Client: The target is 50S ribosomal protein L21 from Candidatus Daviesbacteria, possibly just one domain of it: MDWVIFELGGRQYQIRPGEELEVDRLPDSTKKLSLDKILMLSEKGKIELGKPYIKKNLSVEVVKNVRHKKIRVATYKAKSNERKVMGQRREVTIVKLLP

The starting design is an 88-residue minibinder: QEEYERRRYRLRALTAVALYIVMNGIDPGELDKKQIRKFRKMANRVVRDEGDPEGKISERELVRFLRRVAREPNPFRFLLDLLNELLQ

Here is the predicted structure of the unmutated complex.
């Protein structure tokens, strides 16, 4: 298999065998995730499209959970001394498609 | 209704082939004639598999779509969003 495109939590991702990928944070109890919303895949130069999803037994393994630092988002009111600075930390899960 | 479905089949085929091109590291804006013929054959197979057995994608149509894709700041993201919408 060359690569697969799948949907998880309303987002689309692509992954190749042996590749690690950041996805939106999964529950801590999740150690393996079956890909039940496969949109498209390629194998040996042939492509297959979902209708809307491809029925294939593929799973990814959870490698770790990560919390990123993000730049603070500042919100200003033009006539006010009030400034709200909201620190946002994006939480992601690293998954891997085994060869 | 049938015209709408035929348009969707064609667009799905074009989107899928463009994704294949980008996923394989090929610049969709810089295909030679051999590549265009190859990917047109691929697109024709996809549109027929999607449900339009008489469907054909012309070279002109393919090149126009790929040039549109090549203008996107993030061609991969553009195609993924389009594919997801088209498959639903």
């Amino acid at each position: 298999m060359d690569w697969v495109i799948f949907e998880l939590g309303g987002r689309q991702y692509q992954i190749r065998p042996g590749e690690e990928l950041e996805v939106d944070r999964l529950p801590d109890s999740t150690k393996k995730l079956s890909l039940d919303k496969i949109l498209m895949l390629s194998e040996k130069g042939k492509i297959e499209l979902g209708k809307p999803y491809i029925k294939k037994n593929l799973s990814v393994e959870v490698v770790k959970n990560v919390r990123h630092k993000k730049i603070r988002v500042a919100t200003y009111k033009a006539k006010s001394n009030e400034r709200k600075v909201m620190g946002q930390r994006r939480e992601v899960t690293i998954v891997k498609l085994l060869p | 209704q049938e015209e709408y479905e035929r348009r969707r089949y064609r667009l799905r085929a074009l989107t899928a082939v463009a994704l294949y091109i980008v996923m394989n590291g090929i610049d969709p804006g810089e295909l030679d004639k051999k590549q265009i013929r190859k990917f047109r054959k691929m697109a024709n197979r996809v549109v027929r598999d999607e449900g339009d057995p008489e469907g054909k994608i012309s070279e002109r149509e393919l090149v126009r779509f790929l040039r549109r894709v090549a203008r996107e700041p993030n061609p991969f993201r553009f195609l993924l969003d389009l594919l997801n919408e088209l498959l639903q």

Where do they meet?

Consultant: Every structure and binding effect here is predicted, and none is measured. The site lies mostly on the target's strands, where W3, I5, L39, M40, I47 and L49 offer hydrophobic surface beside polar Q12, Q14 and S42. The binder meets it with A16, L19, Y20 and M23 from helix 1, M42, V46 and D49 from helix 2, and F76, L80, L83, N84 and L87 from helix 4.

Client: The first trial changes L to F at position 19 of the binder. Does this variant bind more tightly than the starting design?

Consultant: No, it is predicted to bind far less tightly. The ring touches the target's I5 and M40, as leucine does, but the binder's L80 loses contact with I5. A rigid aromatic group probably crowds this patch.

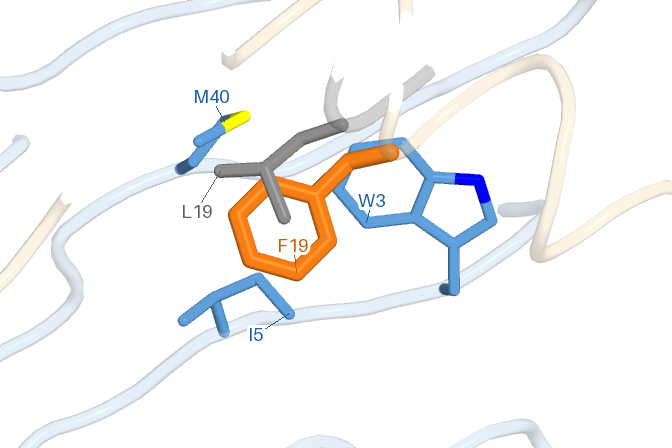
L to F at position 19 near W3, I5 and M40, with the old side chain gray, the new one orange and target residues blue. In every panel, a dashed line is a polar contact in that particular model; the discussion ignores those that don't recur across predictions.

Client: Does M to W at position 42 compromise recognition of the target?

Consultant: Yes, predicted recognition is severely compromised. Methionine rests against the target's I47, whereas tryptophan has no reliable placement. Its bulk may be hard to accommodate. The starting design stays.

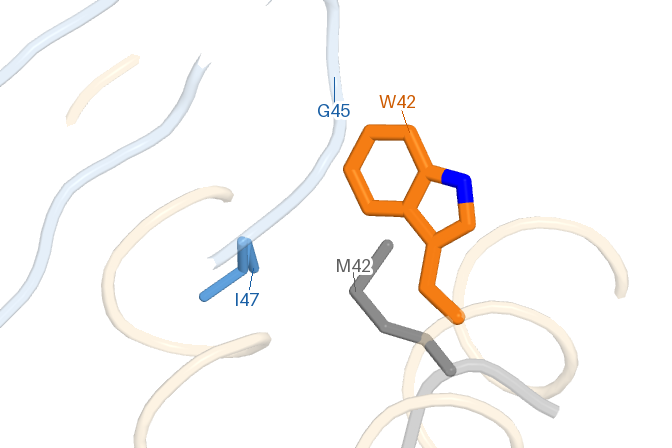
M to W at position 42, near the target's G45 and I47.

Client: Tell me what D to R at position 81 does to affinity.

Consultant: It raises predicted affinity, making this the best design so far. Both side chains only graze the target's Q12 from helix 4, so contacts do not explain the benefit of reversing the charge.

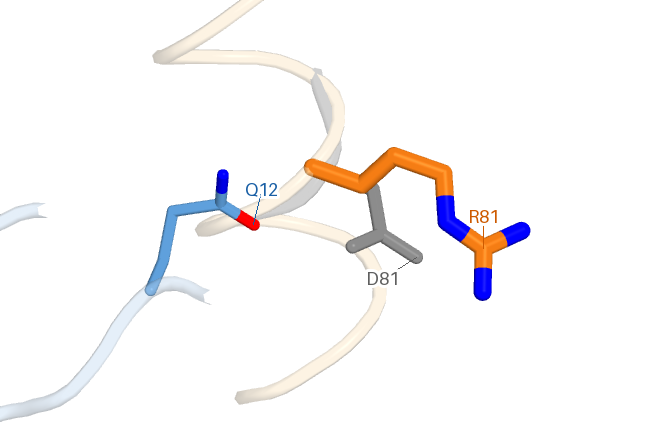
D to R at position 81, near the target's Q12.

Client: With R81 in place, does Y to K at position 20 give tighter binding than the best design so far?

Consultant: No, modelled binding is weaker, so tyrosine stays. Lysine keeps its contacts with the target's W3, G45 and I47 and adds a hydrogen bond to S42. The positive charge may be unwelcome here, but the contacts alone do not account for the loss.

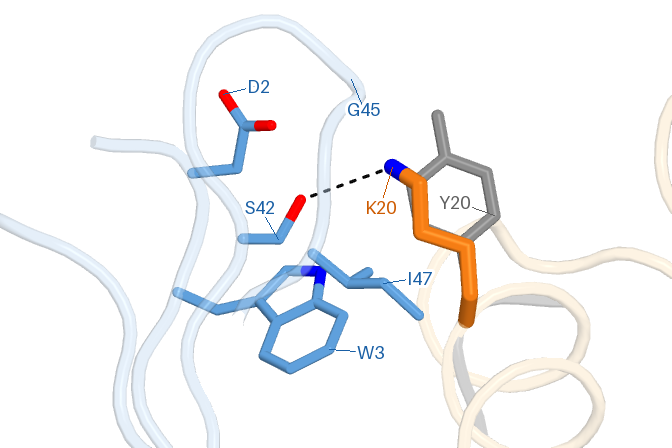
Y to K at position 20, with the target's D2, W3, S42, G45 and I47.

Client: Does M to L at position 42 compromise recognition?

Consultant: No, predicted recognition is essentially unaffected. Leucine lies against the target's I47 as methionine does, suggesting that either medium-sized hydrophobic side chain serves. Methionine is kept.

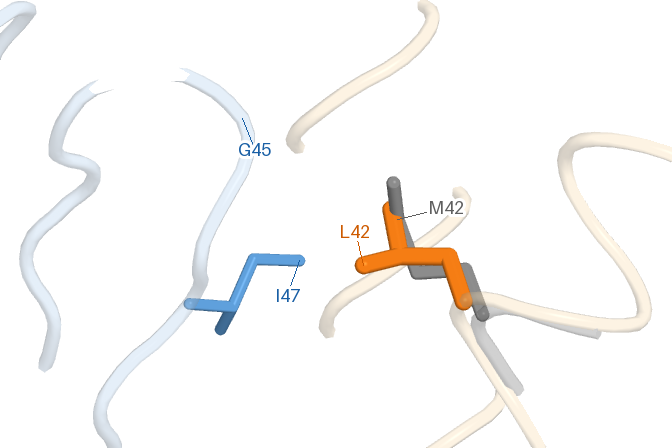
M to L at position 42, beside the target's G45 and I47.

Client: What do Y to E at position 20 and R to Q at position 77 together do to affinity?

Consultant: They raise computed affinity, and both are carried forward. Glutamate trades tyrosine's packing on the target's W3, G45 and I47 for a hydrogen bond to S42. Glutamine makes no lasting contact, but removes a positive charge near the target's R11, plausibly easing repulsion. The binder's M42 also gains contact with G45, and its L83 with I5. Neither mutation can be credited alone.

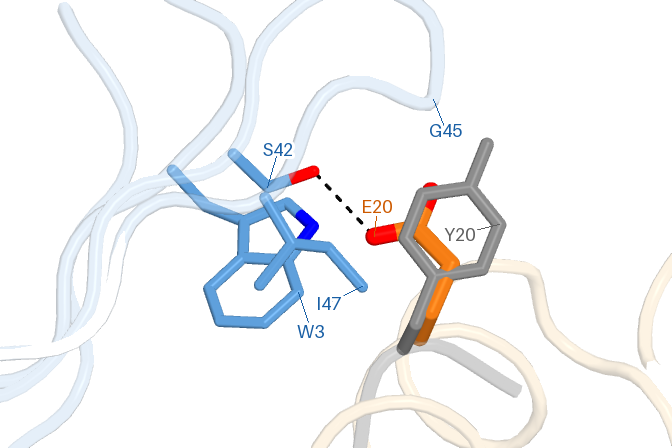
Y to E at position 20, with the target's W3, S42, G45 and I47.

Client: Do F to G at position 76 and L to I at position 87 tighten binding?

Consultant: No, the variant is expected to bind about as tightly, and neither is kept. Glycine gives up the ring's contact with the target's Q14. Isoleucine holds on to L39 and adds P52, while the binder's E20 picks up W3. Either the ring matters little or these gains offset its loss.

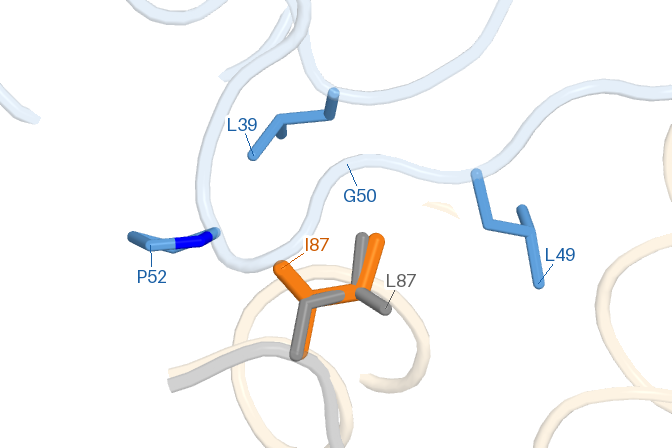
L to I at position 87, with the target's L39, L49, G50 and P52.

Client: Do E to M at position 20 and V to L at position 46 compromise recognition?

Consultant: Yes, predicted recognition suffers, so both are dropped. Methionine packs against the target's W3, G45 and I47 but cannot keep the hydrogen bond to S42. Leucine touches I47 as valine does. The binder's M42, E50 and L83 lose contact with G45, L49 and I5 respectively. The missing bond or the extra bulk at 46 could be responsible.

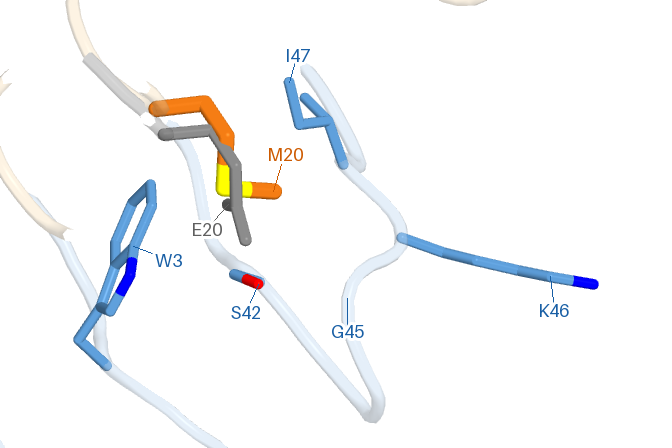
E to M at position 20, with the target's W3, S42, G45, K46 and I47.

Client: Tell me what A to L at position 16 does to affinity.

Consultant: It sharply lowers predicted affinity, and alanine stays. Its methyl group nestles among the target's M40, I47 and L49, while leucine yields no dependable pose. The surroundings are hydrophobic, but there seems to be room only for something small.

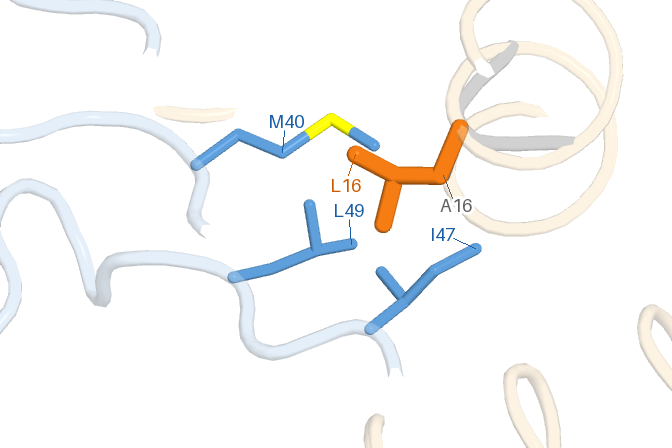
A to L at position 16, laid onto the earlier design's pose beside the target's M40, I47 and L49.

Client: With I to L at position 26 and D to S at position 49, is binding tighter?

Consultant: No, modelled binding is about the same, and neither is adopted. Position 26 sits in a binder loop and has no persistent target contact either way. Serine, like aspartate, only brushes the target's K51, so little changes at the interface.

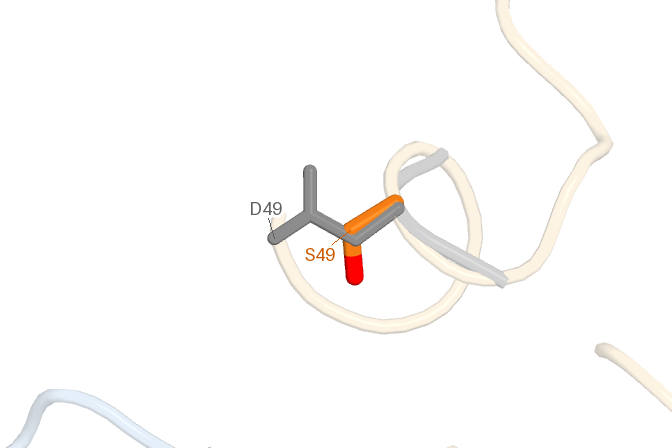
D to S at position 49, with no target residue close enough to be drawn.

Client: Does D to E at position 49 compromise recognition?

Consultant: No, predicted recognition hardly changes, and aspartate stays. The longer acid skims the target's I47 as well as K51, apparently too lightly to matter.

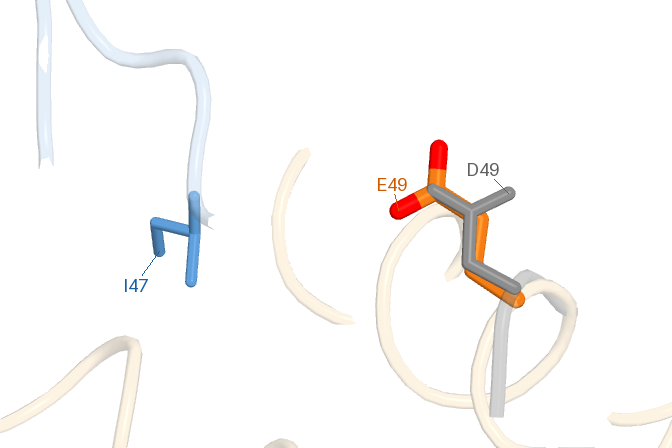
D to E at position 49, near the target's I47.

Client: What does L to M at position 80 do to affinity?

Consultant: It leaves computed affinity about unchanged, so leucine remains. Flexible methionine keeps the target's I5 and Q12 and reaches Y13. The binder's E20 gains W3 while its L83 loses I5, which looks like an even exchange.

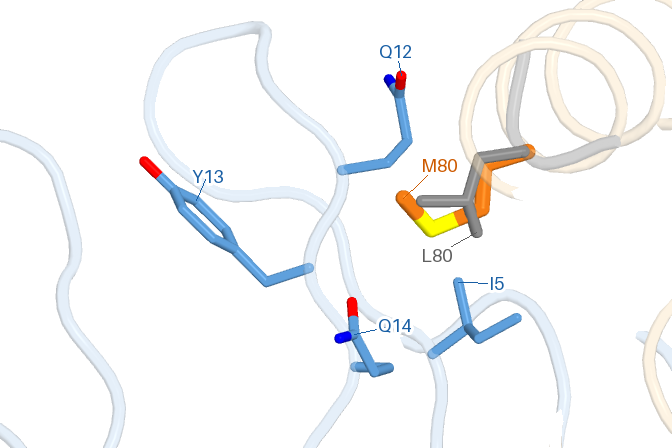
L to M at position 80, with the target's I5, Q12, Y13 and Q14.

Client: Does E to Q at position 50 give tighter binding than the best design so far?

Consultant: Yes, predicted binding is tighter, and the mutation is kept. Glutamine still lies against the target's L49 and now hydrogen bonds to the backbone of L49 and G50. Its amide can donate to backbone carbonyls, which charged glutamate cannot, and that probably helps. Nearby, the binder's E20 gains I47, V46 gains L49, and D49 forms a backbone hydrogen bond with K51. The binder's A16 and M42 let go of I47, and L83 of I5.

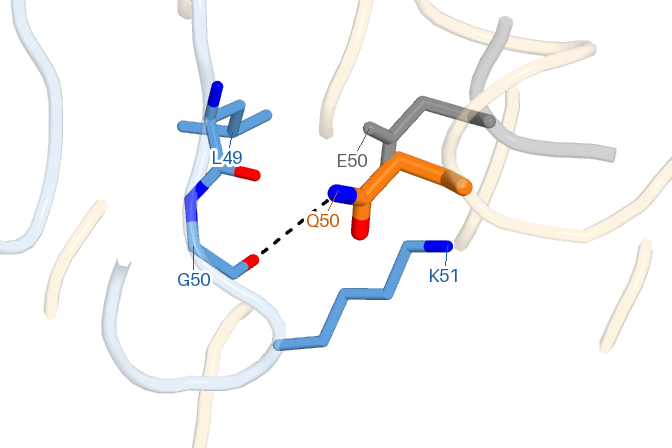
E to Q at position 50, with the target's L49, G50 and K51.

Client: On that design, do N to E at position 24 and L to M at position 80 compromise recognition?

Consultant: No, modelled recognition is much the same, and neither is retained. Position 24, on helix 1, makes no stable target contact with either residue. Methionine again adds the target's Y13 to I5 and Q12, and the binder's M42 regains I47, without evident benefit.

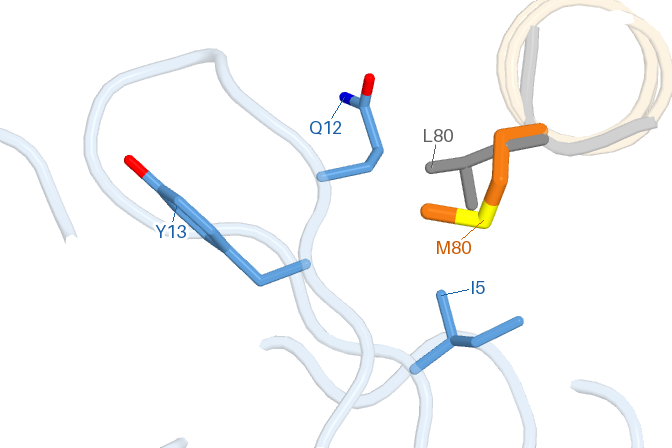
L to M at position 80, with the target's I5, Q12 and Y13.

Client: Tell me what D to L at position 49 and L to R at position 87 do to affinity.

Consultant: They lower predicted affinity and are set aside. Position 49 keeps its backbone bond to the target's K51. Arginine retains L39 and P52, forms a salt bridge with E7 and hydrogen bonds to Y53, but loses the target's L49. The binder's R12 gains L49 and a bond to G50, and its Q50 switches a bond from G50 to K51. The binder's M23 loses Q14, and its V46 loses L49. New polar contacts may not repay the disturbed packing, though either mutation could be at fault.

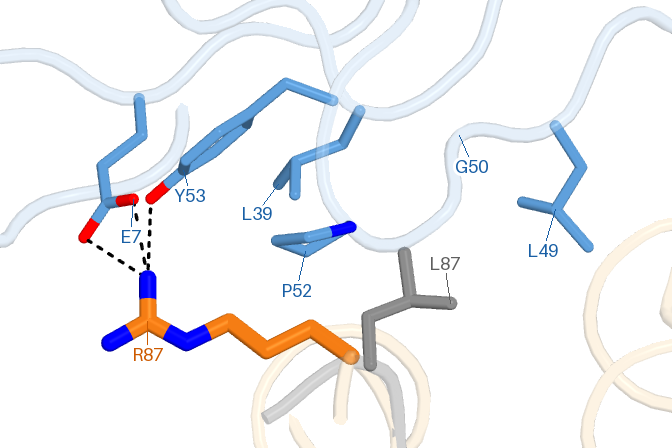
L to R at position 87, with the target's E7, L39, L49, G50, P52 and Y53.

Client: Do M to Q at position 42 and V to M at position 46 tighten binding?

Consultant: No, expected binding is far weaker, and both are discarded. Glutamine replaces packing on the target's G45 with a hydrogen bond to its backbone, and touches I47. Methionine keeps valine's partners, I47 and L49. However, the binder's D49 loses its bond to K51, and Q50 loses both its bond to and packing on the target's L49. Added polarity at 42 or length at 46 may unsettle helix 2.

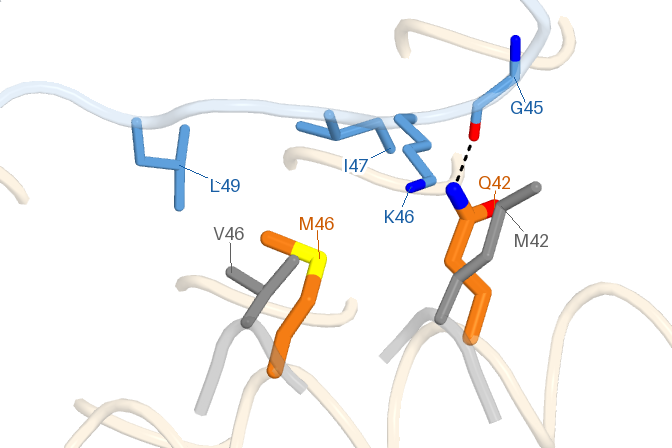
M to Q at position 42 and V to M at position 46, with the target's G45, K46, I47 and L49.

Client: Which design is best overall?

Consultant: The one with Y to E at position 20, E to Q at position 50, R to Q at position 77 and D to R at position 81. It is predicted to bind far better than the start, with a confidently modelled interface: QEEYERRRYRLRALTAVALEIVMNGIDPGELDKKQIRKFRKMANRVVRDQGDPEGKISERELVRFLRRVAREPNPFQFLLRLLNELLQ

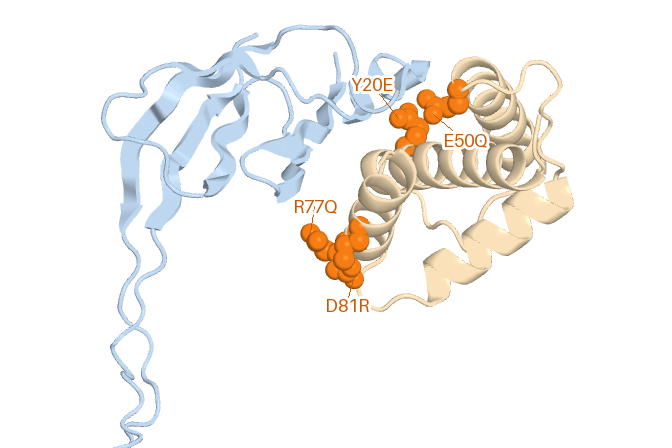
The final complex, with the target pale blue, the binder pale orange and side chains that differ from the start as orange spheres.

Client: What does this target want from a binder?

Consultant: The predictions favor a closely fitted hydrophobic center: small A16 against the target's M40 and L49, L19 against I5 and M40, methionine or leucine at 42, V46 against I47 and L49, and leucine or methionine at 80 against I5 and Q12. The binder's M23, L83 and L87 extend this surface, though they are not tested alone.

Around it, they favor the binder's Q50 bonding to the target's backbone, R81 for unclear reasons, and E20 at the target's S42 together with neutral Q77. The binder's N84 retains its bond to Q12, and position 49 tolerates a longer acid.

They disfavor leucine at 16, aromatic rings at 19 or 42, and lysine at 20. Larger side chains at 46 and arginine at 87 are also suspect, although each appears only alongside another mutation.